# Computed nanobody variants against bacterial thioredoxin

The target is thioredoxin from Bacteria; the binder is a nanobody. Both chains are numbered sequentially as shown.

Target sequence: MKILKFEKDNCPSCNMVEVFLSQHDHIQVEKVNPFEAPKMATSYQIASVPVTILLDDNGQEVKRSIGYKPEELEAIVSEFAQV

Starting nanobody sequence: QVQLQESGGGLVQAGGSLRLSCAASERLERIYDVGWFRQAPGREREFLAQIDGSSGSTYYAESVKDRTTISRDNAKNTVYLEMNNLNADDTGIYFCAALARSPDDSDELKLYWGQGTQVTVSS

This is the structural model for those sequences.
């Protein structure tokens, strides 16, 4: 499993998501700037930042959280850690 | 809500230049980033350049930085893309996009796309 985090510099809520995720040392996070990777932004239908997406081992989206929402982010991290 | 309108596309001869405009419905100083992109038929949308709406700081894709300039006119709320030395591979739809603050009290940055303008490079 892998987390995609869509973000930009100078984005306070992106930093809040980063702080939340940094407290979990067993998750795999790939950071994506939608301007640097517009194909990924289009493919995942990204309409804002931050967006946090949980992918399975086949690259399929399991769930997402838009903005900084600690309950949704905890649900994502919990699924990532599932056996 | 930000509305973006591209203009300046059309037919251009190889070796020529293009100058595209992206008119924004919001003051550029209130927009975090404006970027230019393109998409050739059957290909992926590709980043070209971005400019910070407030500071004017610019960043370019390595593949085009030697012949591309992004600029702004804050009085007209318009961002420009100039590209020189065009060839057939530059044919495609050119889009501008903006990341801007949401009006709905969230700190998230909303991504807005223009409709695109066609550029066709011929010999």
């Amino acid at each position: 499993m892998k987390i995609l985090k869509f973000e930009k510099d100078n984005c306070p809520s992106c930093n809040m998501v980063e702080v939340f995720l940094s407290q979990h040392d067993h998750i795999q996070v790939e950071k994506v700037n939608p301007f640097e990777a517009p194909k990924m932004a289009t493919s995942y239908q990204i309409a804002s930042v931050p967006v946090t997406i949980l992918l399975d081992d086949n690259g399929q989206e399991v769930k997402r959280s838009i903005g900084y929402k600690p309950e949704e982010l905890e649900a994502i991290v919990s699924e990532f850690a599932q056996v | 809500q930000v509305q973006l309108q591209e203009s300046g596309g059309g037919l251009v001869q190889a070796g020529g230049s293009l100058r595209l405009s992206c008119a924004a419905s919001e003051r550029l100083e209130r927009i975090y980033d404006v970027g230019w992109f393109r998409q050739a038929p059957g290909r992926e949308r590709e980043f070209l350049a971005q400019i910070d709406g407030s500071s004017g700081s610019t960043y370019y894709a390595e593949s085009v930085k030697d012949r591309t300039t992004i600029s702004r006119d804050n009085a007209k709320n318009t961002v420009y893309l100039e590209m020189n030395n065009l060839n057939a591979d530059d044919t495609g739809i050119y889009f501008c996009a903006a990341l801007a603050r949401s009006p709905d009290d969230s700190d998230e940055l909303k991504l807005y796309w223009g409709q695109g303008t066609q550029v066709t490079v011929s010999s």

All structures and binding changes described here come from a structure prediction model and its own scoring of the interface; nothing has been measured in the lab.

## 1. D33L

The first mutant carries one replacement in CDR1, D33L. In the starting design, D33 forms a salt bridge with target K8 and also rests against target F35. D33L is predicted to be strongly unfavorable for binding, and the starting design is kept. The model no longer places the complex with confidence, so no contacts can be read for L33. A likely reason is that leucine has no negative charge to offer the lysine.

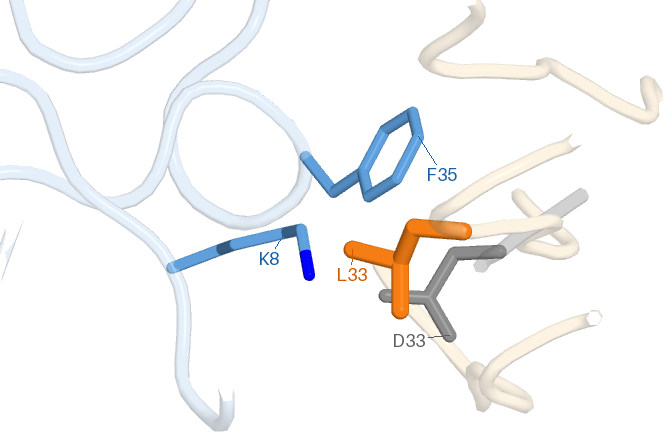
Close-up of D33L with target residues K8 and F35; the old side chain is gray, the new one orange and the target blue. The close-ups each come from a single predicted structure, whose polar contacts are dashed; the text goes by what most predictions agree on, which may be fewer bonds.

## 2. K110L

K110L replaces a CDR3 lysine that makes only marginal contact with target A47 and S48. Applied to the best design so far, K110L is predicted to be binding-neutral, and it is not carried forward. L110 sits as lightly against the same two residues. Elsewhere, the hydrogen bonds from Q50 to target K8 and from E108 to target S48 disappear, without a visible penalty. The side chain at 110 probably contributes little, so changing it costs little.

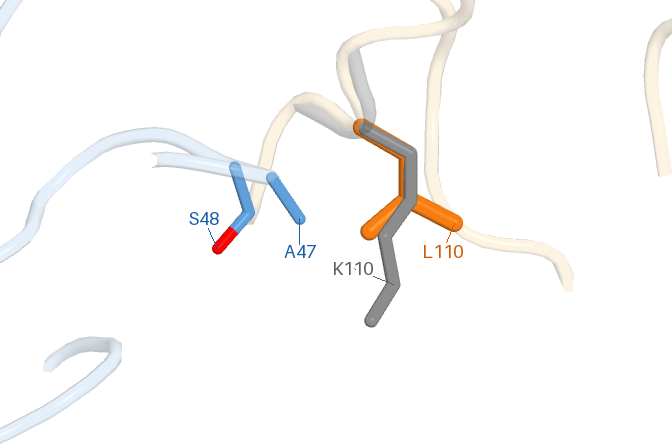
Close-up of K110L with target residues A47 and S48.

## 3. G35F/Y59Q/K110R

This mutant combines G35F in CDR1, Y59Q in CDR2 and K110R in CDR3. G35 only grazes target F35, Y59 has no steady contact with the target, and K110 lies loosely near target A47 and S48. The likely effect of G35F/Y59Q/K110R is that predicted binding gets much weaker, so the best design so far stands. The new side chains have no reliable placement. Putting a large ring where glycine had none may cause crowding, but the three replacements are not tested separately, so none can be blamed.

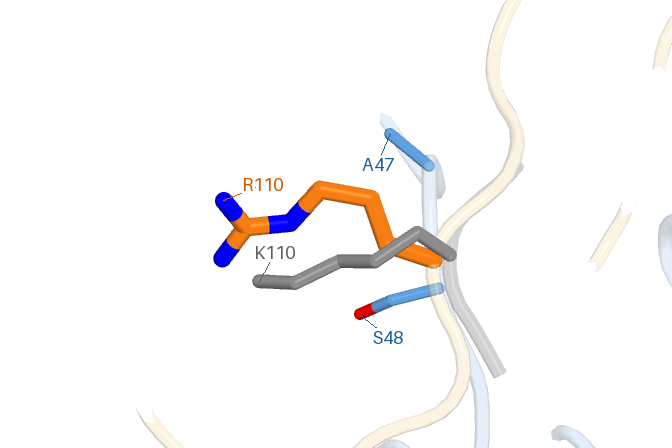
Close-up of K110R, one of the three replacements, with target residues A47 and S48.

## 4. D33T

D33T returns to the CDR1 aspartate that pairs with target K8 and touches target F35. If D33T is introduced into the binder, binding to the target is expected to weaken, though by less than with D33L. The replacement is dropped. T33 has no dependable position in the model. Threonine is polar but uncharged, so the loss of attraction to K8 is again the plausible cause.

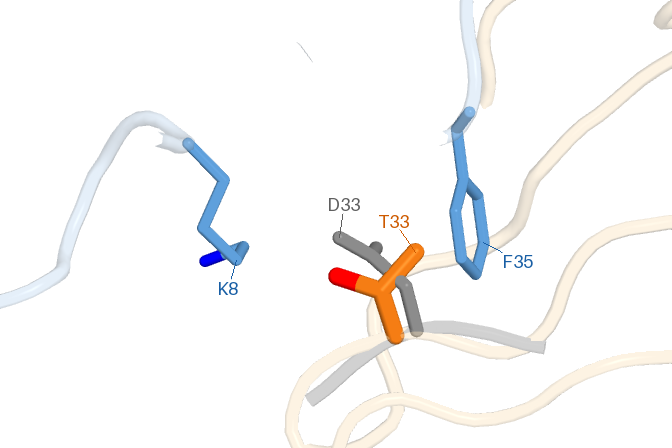
Close-up of D33T with target residues K8 and F35.

## 5. G35T/L109G/L111H

Here G35T in CDR1 joins L109G and L111H in CDR3. G35 has a slight contact with target F35. L109 touches target C11 and V49 and pairs backbone to backbone with V49; L111 does the same with target A47, which it also touches. Per the model, binding after G35T/L109G/L111H, relative to the best design so far, moves sharply downward, and the mutant is set aside. No trustworthy complex remains to inspect. Losing two greasy leucines at once may well matter, but the shares of the three replacements cannot be separated.

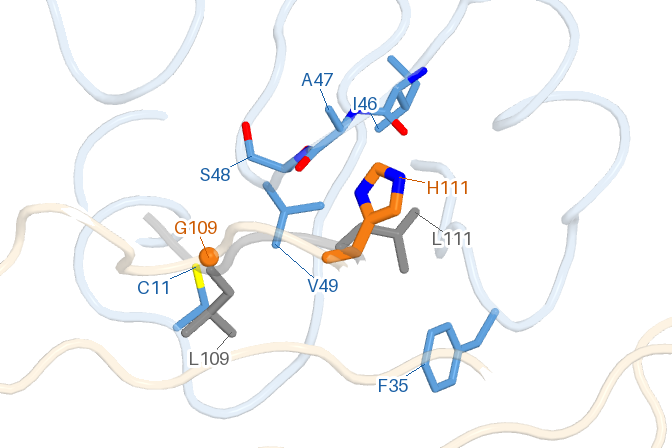
Close-up of L109G and L111H, laid onto the earlier design's pose, with target residues C11, F35, I46, A47, S48 and V49.

## 6. V34N

V34N changes a CDR1 valine that has only a faint contact with target F35. V34N is predicted to be highly unfavorable for binding, and it is not kept. The model offers no firm pose for N34. So slight a contact does not explain so large a predicted loss. One possibility is that asparagine's polarity disturbs the loop itself.

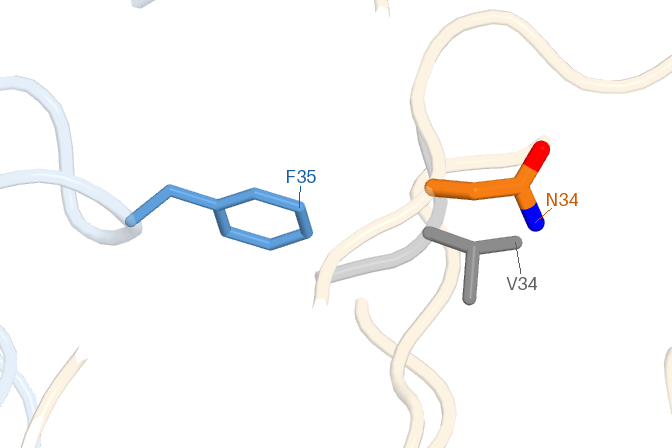
Close-up of V34N with target residue F35.

## 7. V34M

V34M tests a longer, still hydrophobic side chain at the same place, where valine only brushes target F35. Applied to the best design so far, V34M strongly disfavors binding in the prediction, and valine stays. M34 cannot be placed reliably. Since methionine is also hydrophobic, polarity cannot be the whole story at this position; shape may count too. The contacts themselves do not settle it.

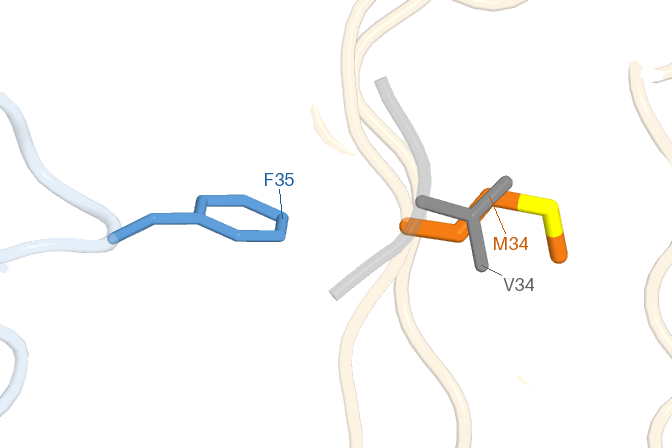
Close-up of V34M with target residue F35.

## 8. V34Y

V34Y puts a large aromatic residue in place of the same valine, with its light touch on target F35. The likely effect of V34Y is that predicted binding gets much weaker, and the best design so far is unchanged. Again the pose is too uncertain to read contacts for Y34. Tyrosine is much bulkier than valine, so it may simply not fit.

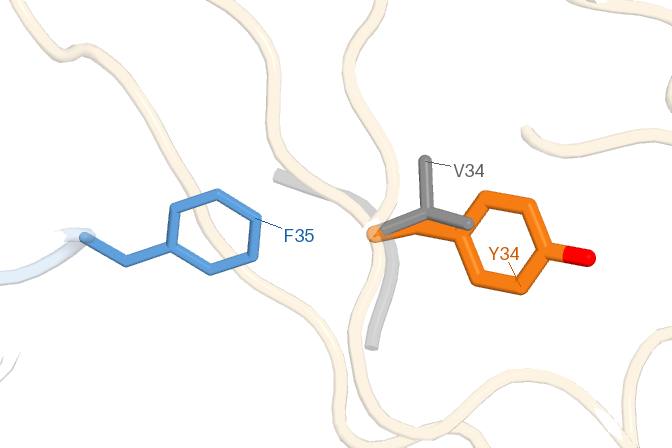
Close-up of V34Y with target residue F35.

## 9. Y32L

Y32L replaces a CDR1 tyrosine that lies against target N10. If Y32L is introduced into the binder, binding to the target is expected to stay about the same, and the replacement is not carried forward. L32 keeps only a weak contact with N10, and the hydrogen bond from Q50 to target K8 is lost. Leucine cannot offer N10 a polar partner, yet the prediction hardly shifts, which suggests that the tyrosine's contact carries little weight.

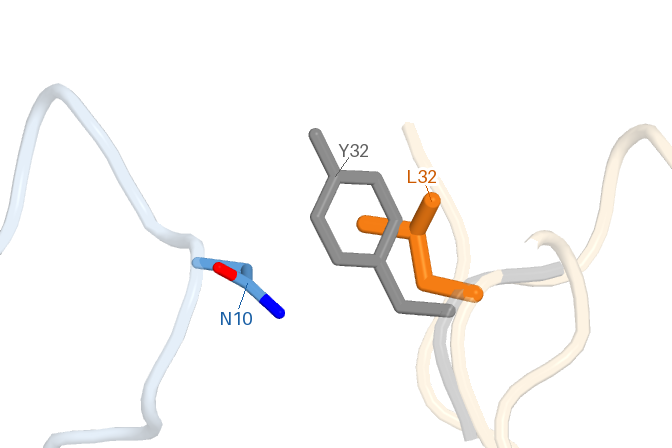
Close-up of Y32L with target residue N10.

## 10. L111F

L111F enlarges a CDR3 leucine that touches target A47 and pairs with it backbone to backbone. Per the model, binding after L111F, relative to the best design so far, moves far downward, and L111 is retained. The bound arrangement is no longer predicted with any certainty. Phenylalanine is still hydrophobic but bulkier, so limited space beside A47 is a reasonable guess.

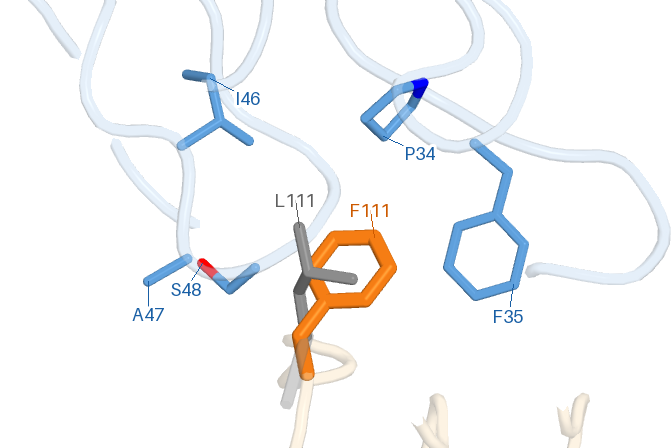
Close-up of L111F with target residues P34, F35, I46, A47 and S48.

## 11. L111E

L111E places a charged side chain at the same position, where leucine meets target A47 through both its side chain and its backbone. L111E is predicted to be very unfavorable for binding, and it is rejected. Nothing definite can be said about the contacts of E111. A negative charge is probably poorly suited to a spot where the leucine rests on an alanine.

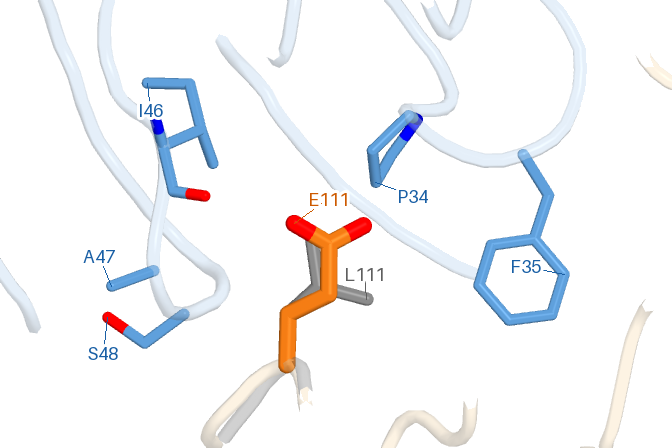
Close-up of L111E, laid onto the earlier design's pose, with target residues P34, F35, I46, A47 and S48.

## 12. E108F

E108F replaces a CDR3 glutamate that touches target S48 and hydrogen-bonds to it. Applied to the best design so far, E108F is predicted to disfavor binding by a wide margin, so E108 remains. F108 has no settled pose. The lost hydrogen bond alone is a doubtful explanation, because K110L also loses it at no predicted cost. The bulk of the aromatic ring is a likelier problem.

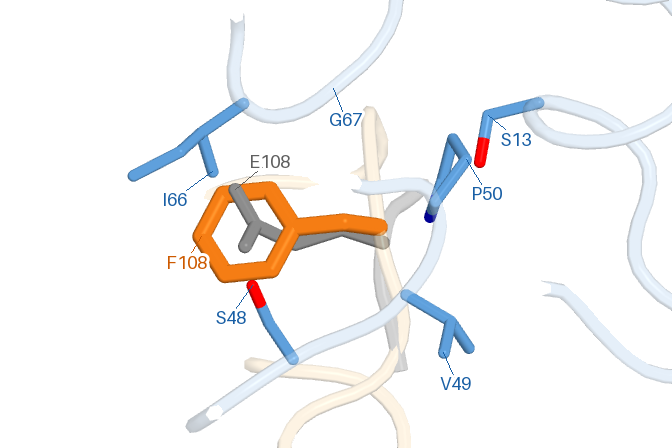
Close-up of E108F with target residues S13, S48, V49, P50, I66 and G67.

## 13. L99F

L99F exchanges a CDR3 leucine that lies against target K8 and F35 for an aromatic residue. The likely effect of L99F is that predicted binding gets much stronger, and this mutant becomes the best design so far. F99 keeps both contacts and adds target P34 and V49. L109 now also reaches K8, while the hydrogen bond from Q50 to K8 is gone. The larger hydrophobic ring probably covers more of this greasy patch than leucine does.

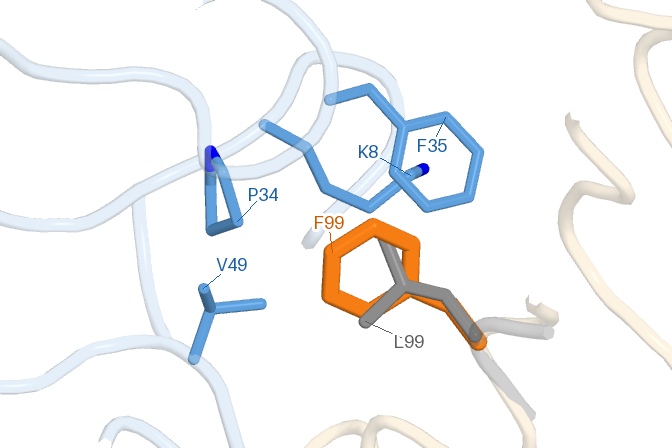
Close-up of L99F with target residues K8, P34, F35 and V49.

## 14. Y32D

Y32D is made on the design carrying F99, where Y32 has only slight contacts with target K8 and N10. If Y32D is introduced into the binder, binding to the target is expected to improve, and the replacement is carried forward. D32 forms a salt bridge with K8. Opposite charges attract, so a second aspartate beside D33 plausibly strengthens the hold on this lysine.

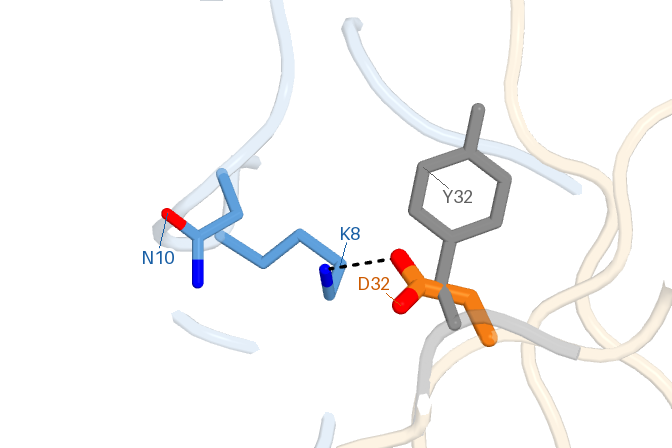
Close-up of Y32D with target residues K8 and N10.

## 15. Q50I

Q50I alters a CDR2 glutamine that rests on target F35. Per the model, binding after Q50I, relative to the best design so far, moves steeply downward, and Q50 is kept. I50 still meets F35, and L111 gains a contact with it as well. The listed contacts therefore do not explain the drop. Isoleucine lacks glutamine's polar group, which may matter in a way they do not show.

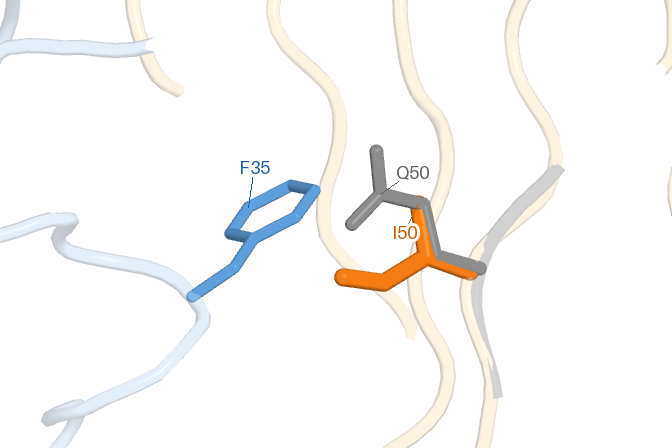
Close-up of Q50I with target residue F35.

## 16. D33E/F99I/E108Q

This mutant joins D33E in CDR1 to F99I and E108Q in CDR3. D33 touches target K8 and forms a salt bridge with it, F99 covers target K8, P34, F35 and V49, and E108 touches and hydrogen-bonds to target S48. D33E/F99I/E108Q is predicted to be strongly unfavorable for binding and is discarded. The model cannot settle on a pose. Loss of the aromatic ring at 99 may contribute, but the three effects cannot be told apart.

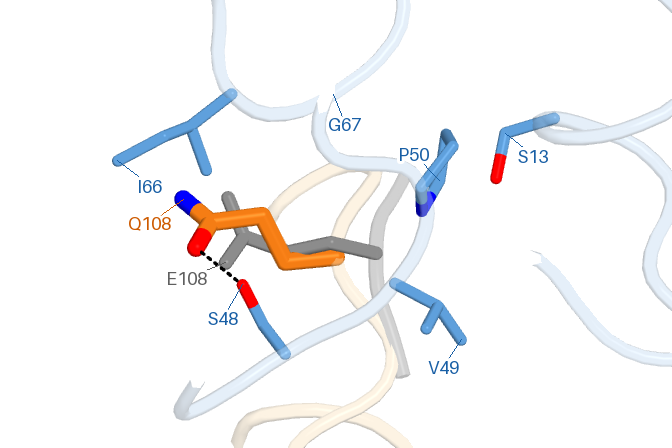
Close-up of E108Q, one of the three replacements, with target residues S13, S48, V49, P50, I66 and G67.

## 17. F99H

F99H tests another ring at position 99, where phenylalanine touches target K8, P34, F35 and V49. Applied to the best design so far, F99H is predicted to disfavor binding strongly, and F99 stays. H99 holds on to K8 and F35 but loses P34 and V49. New contacts from D33 to target F35 and from D107 to target G67 and Y68 do not make up for it. Histidine is more polar than phenylalanine, so it probably suits this hydrophobic surface less well.

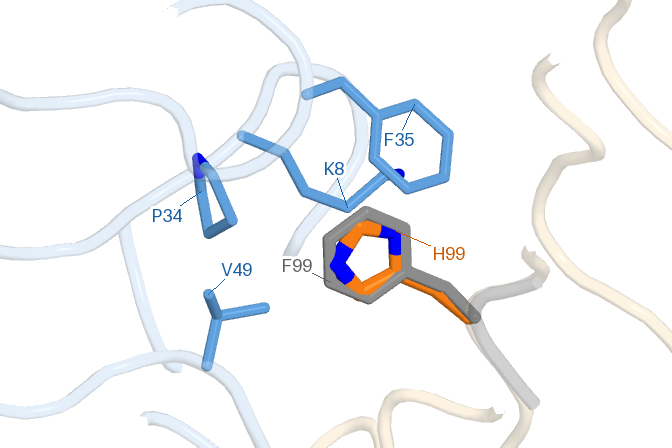
Close-up of F99H with target residues K8, P34, F35 and V49.

## 18. D52R/E108I/L109V

This mutant combines D52R in CDR2 with E108I and L109V in CDR3. D52 has no steady contact with the target. E108 touches and hydrogen-bonds to target S48, while L109 touches target K8 and C11 and pairs with the backbone of V49. The likely effect of D52R/E108I/L109V is that predicted binding gets stronger, and all three are carried forward. R52 forms a salt bridge with target D9, I108 still touches S48 without the hydrogen bond, and V109 keeps only the backbone pairing. D107 gains target G67 and Y68, though D33 now lies near the like-charged D9. The new charge pair is a sensible partial reason, but the replacements are not separated.

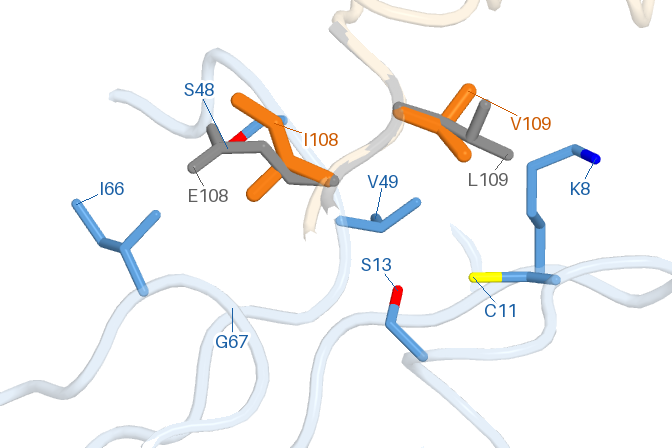
Close-up of E108I and L109V with target residues K8, C11, S13, S48, V49, I66 and G67.

## Best design overall

The last mutant is the best overall, and its predicted binding is far stronger than that of the starting design. It carries Y32D, D52R, L99F, E108I and L109V.

Best design sequence: QVQLQESGGGLVQAGGSLRLSCAASERLERIDDVGWFRQAPGREREFLAQIRGSSGSTYYAESVKDRTTISRDNAKNTVYLEMNNLNADDTGIYFCAAFARSPDDSDIVKLYWGQGTQVTVSS

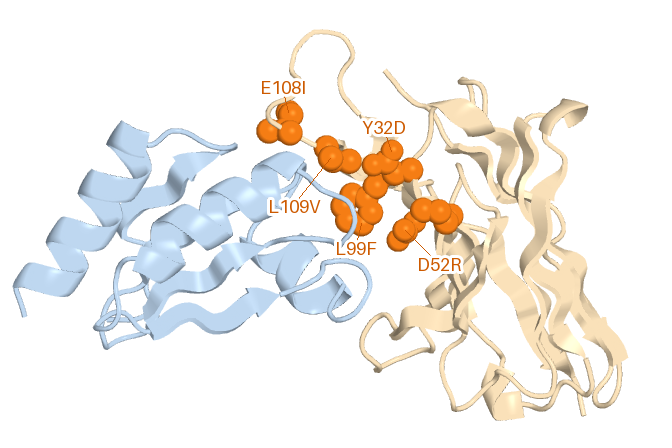
The whole complex, with the target pale blue, the binder pale orange, and the side chains that differ from the start shown as orange spheres.

## What this target wants from a binder

The predictions favor negative charge facing target K8. D32 and D33 both pair with it, and neither leucine nor threonine is an adequate substitute at 33. Glutamate there remains unresolved, having been tried only in company. Next to K8, target D9 calls for the opposite charge, which R52 supplies, although its benefit is not isolated.

The hydrophobic surface around target P34, F35 and V49 favors a large, nonpolar aromatic residue at 99: phenylalanine is predicted to do better than leucine or histidine. L111, beside target A47, is best left alone, since a bigger ring and a negative charge both fail in the model. V34 and Q50 also look worth preserving, even though their contacts do not explain why.

Position 108, against target S48, disfavors phenylalanine but accepts isoleucine within a successful combination, so the hydrogen bond there seems dispensable. Position 110 tolerates leucine and offers little to gain. What the predictions warn against most clearly is removing the charge at 33, making 99 more polar, or adding bulk at 34, 108 or 111.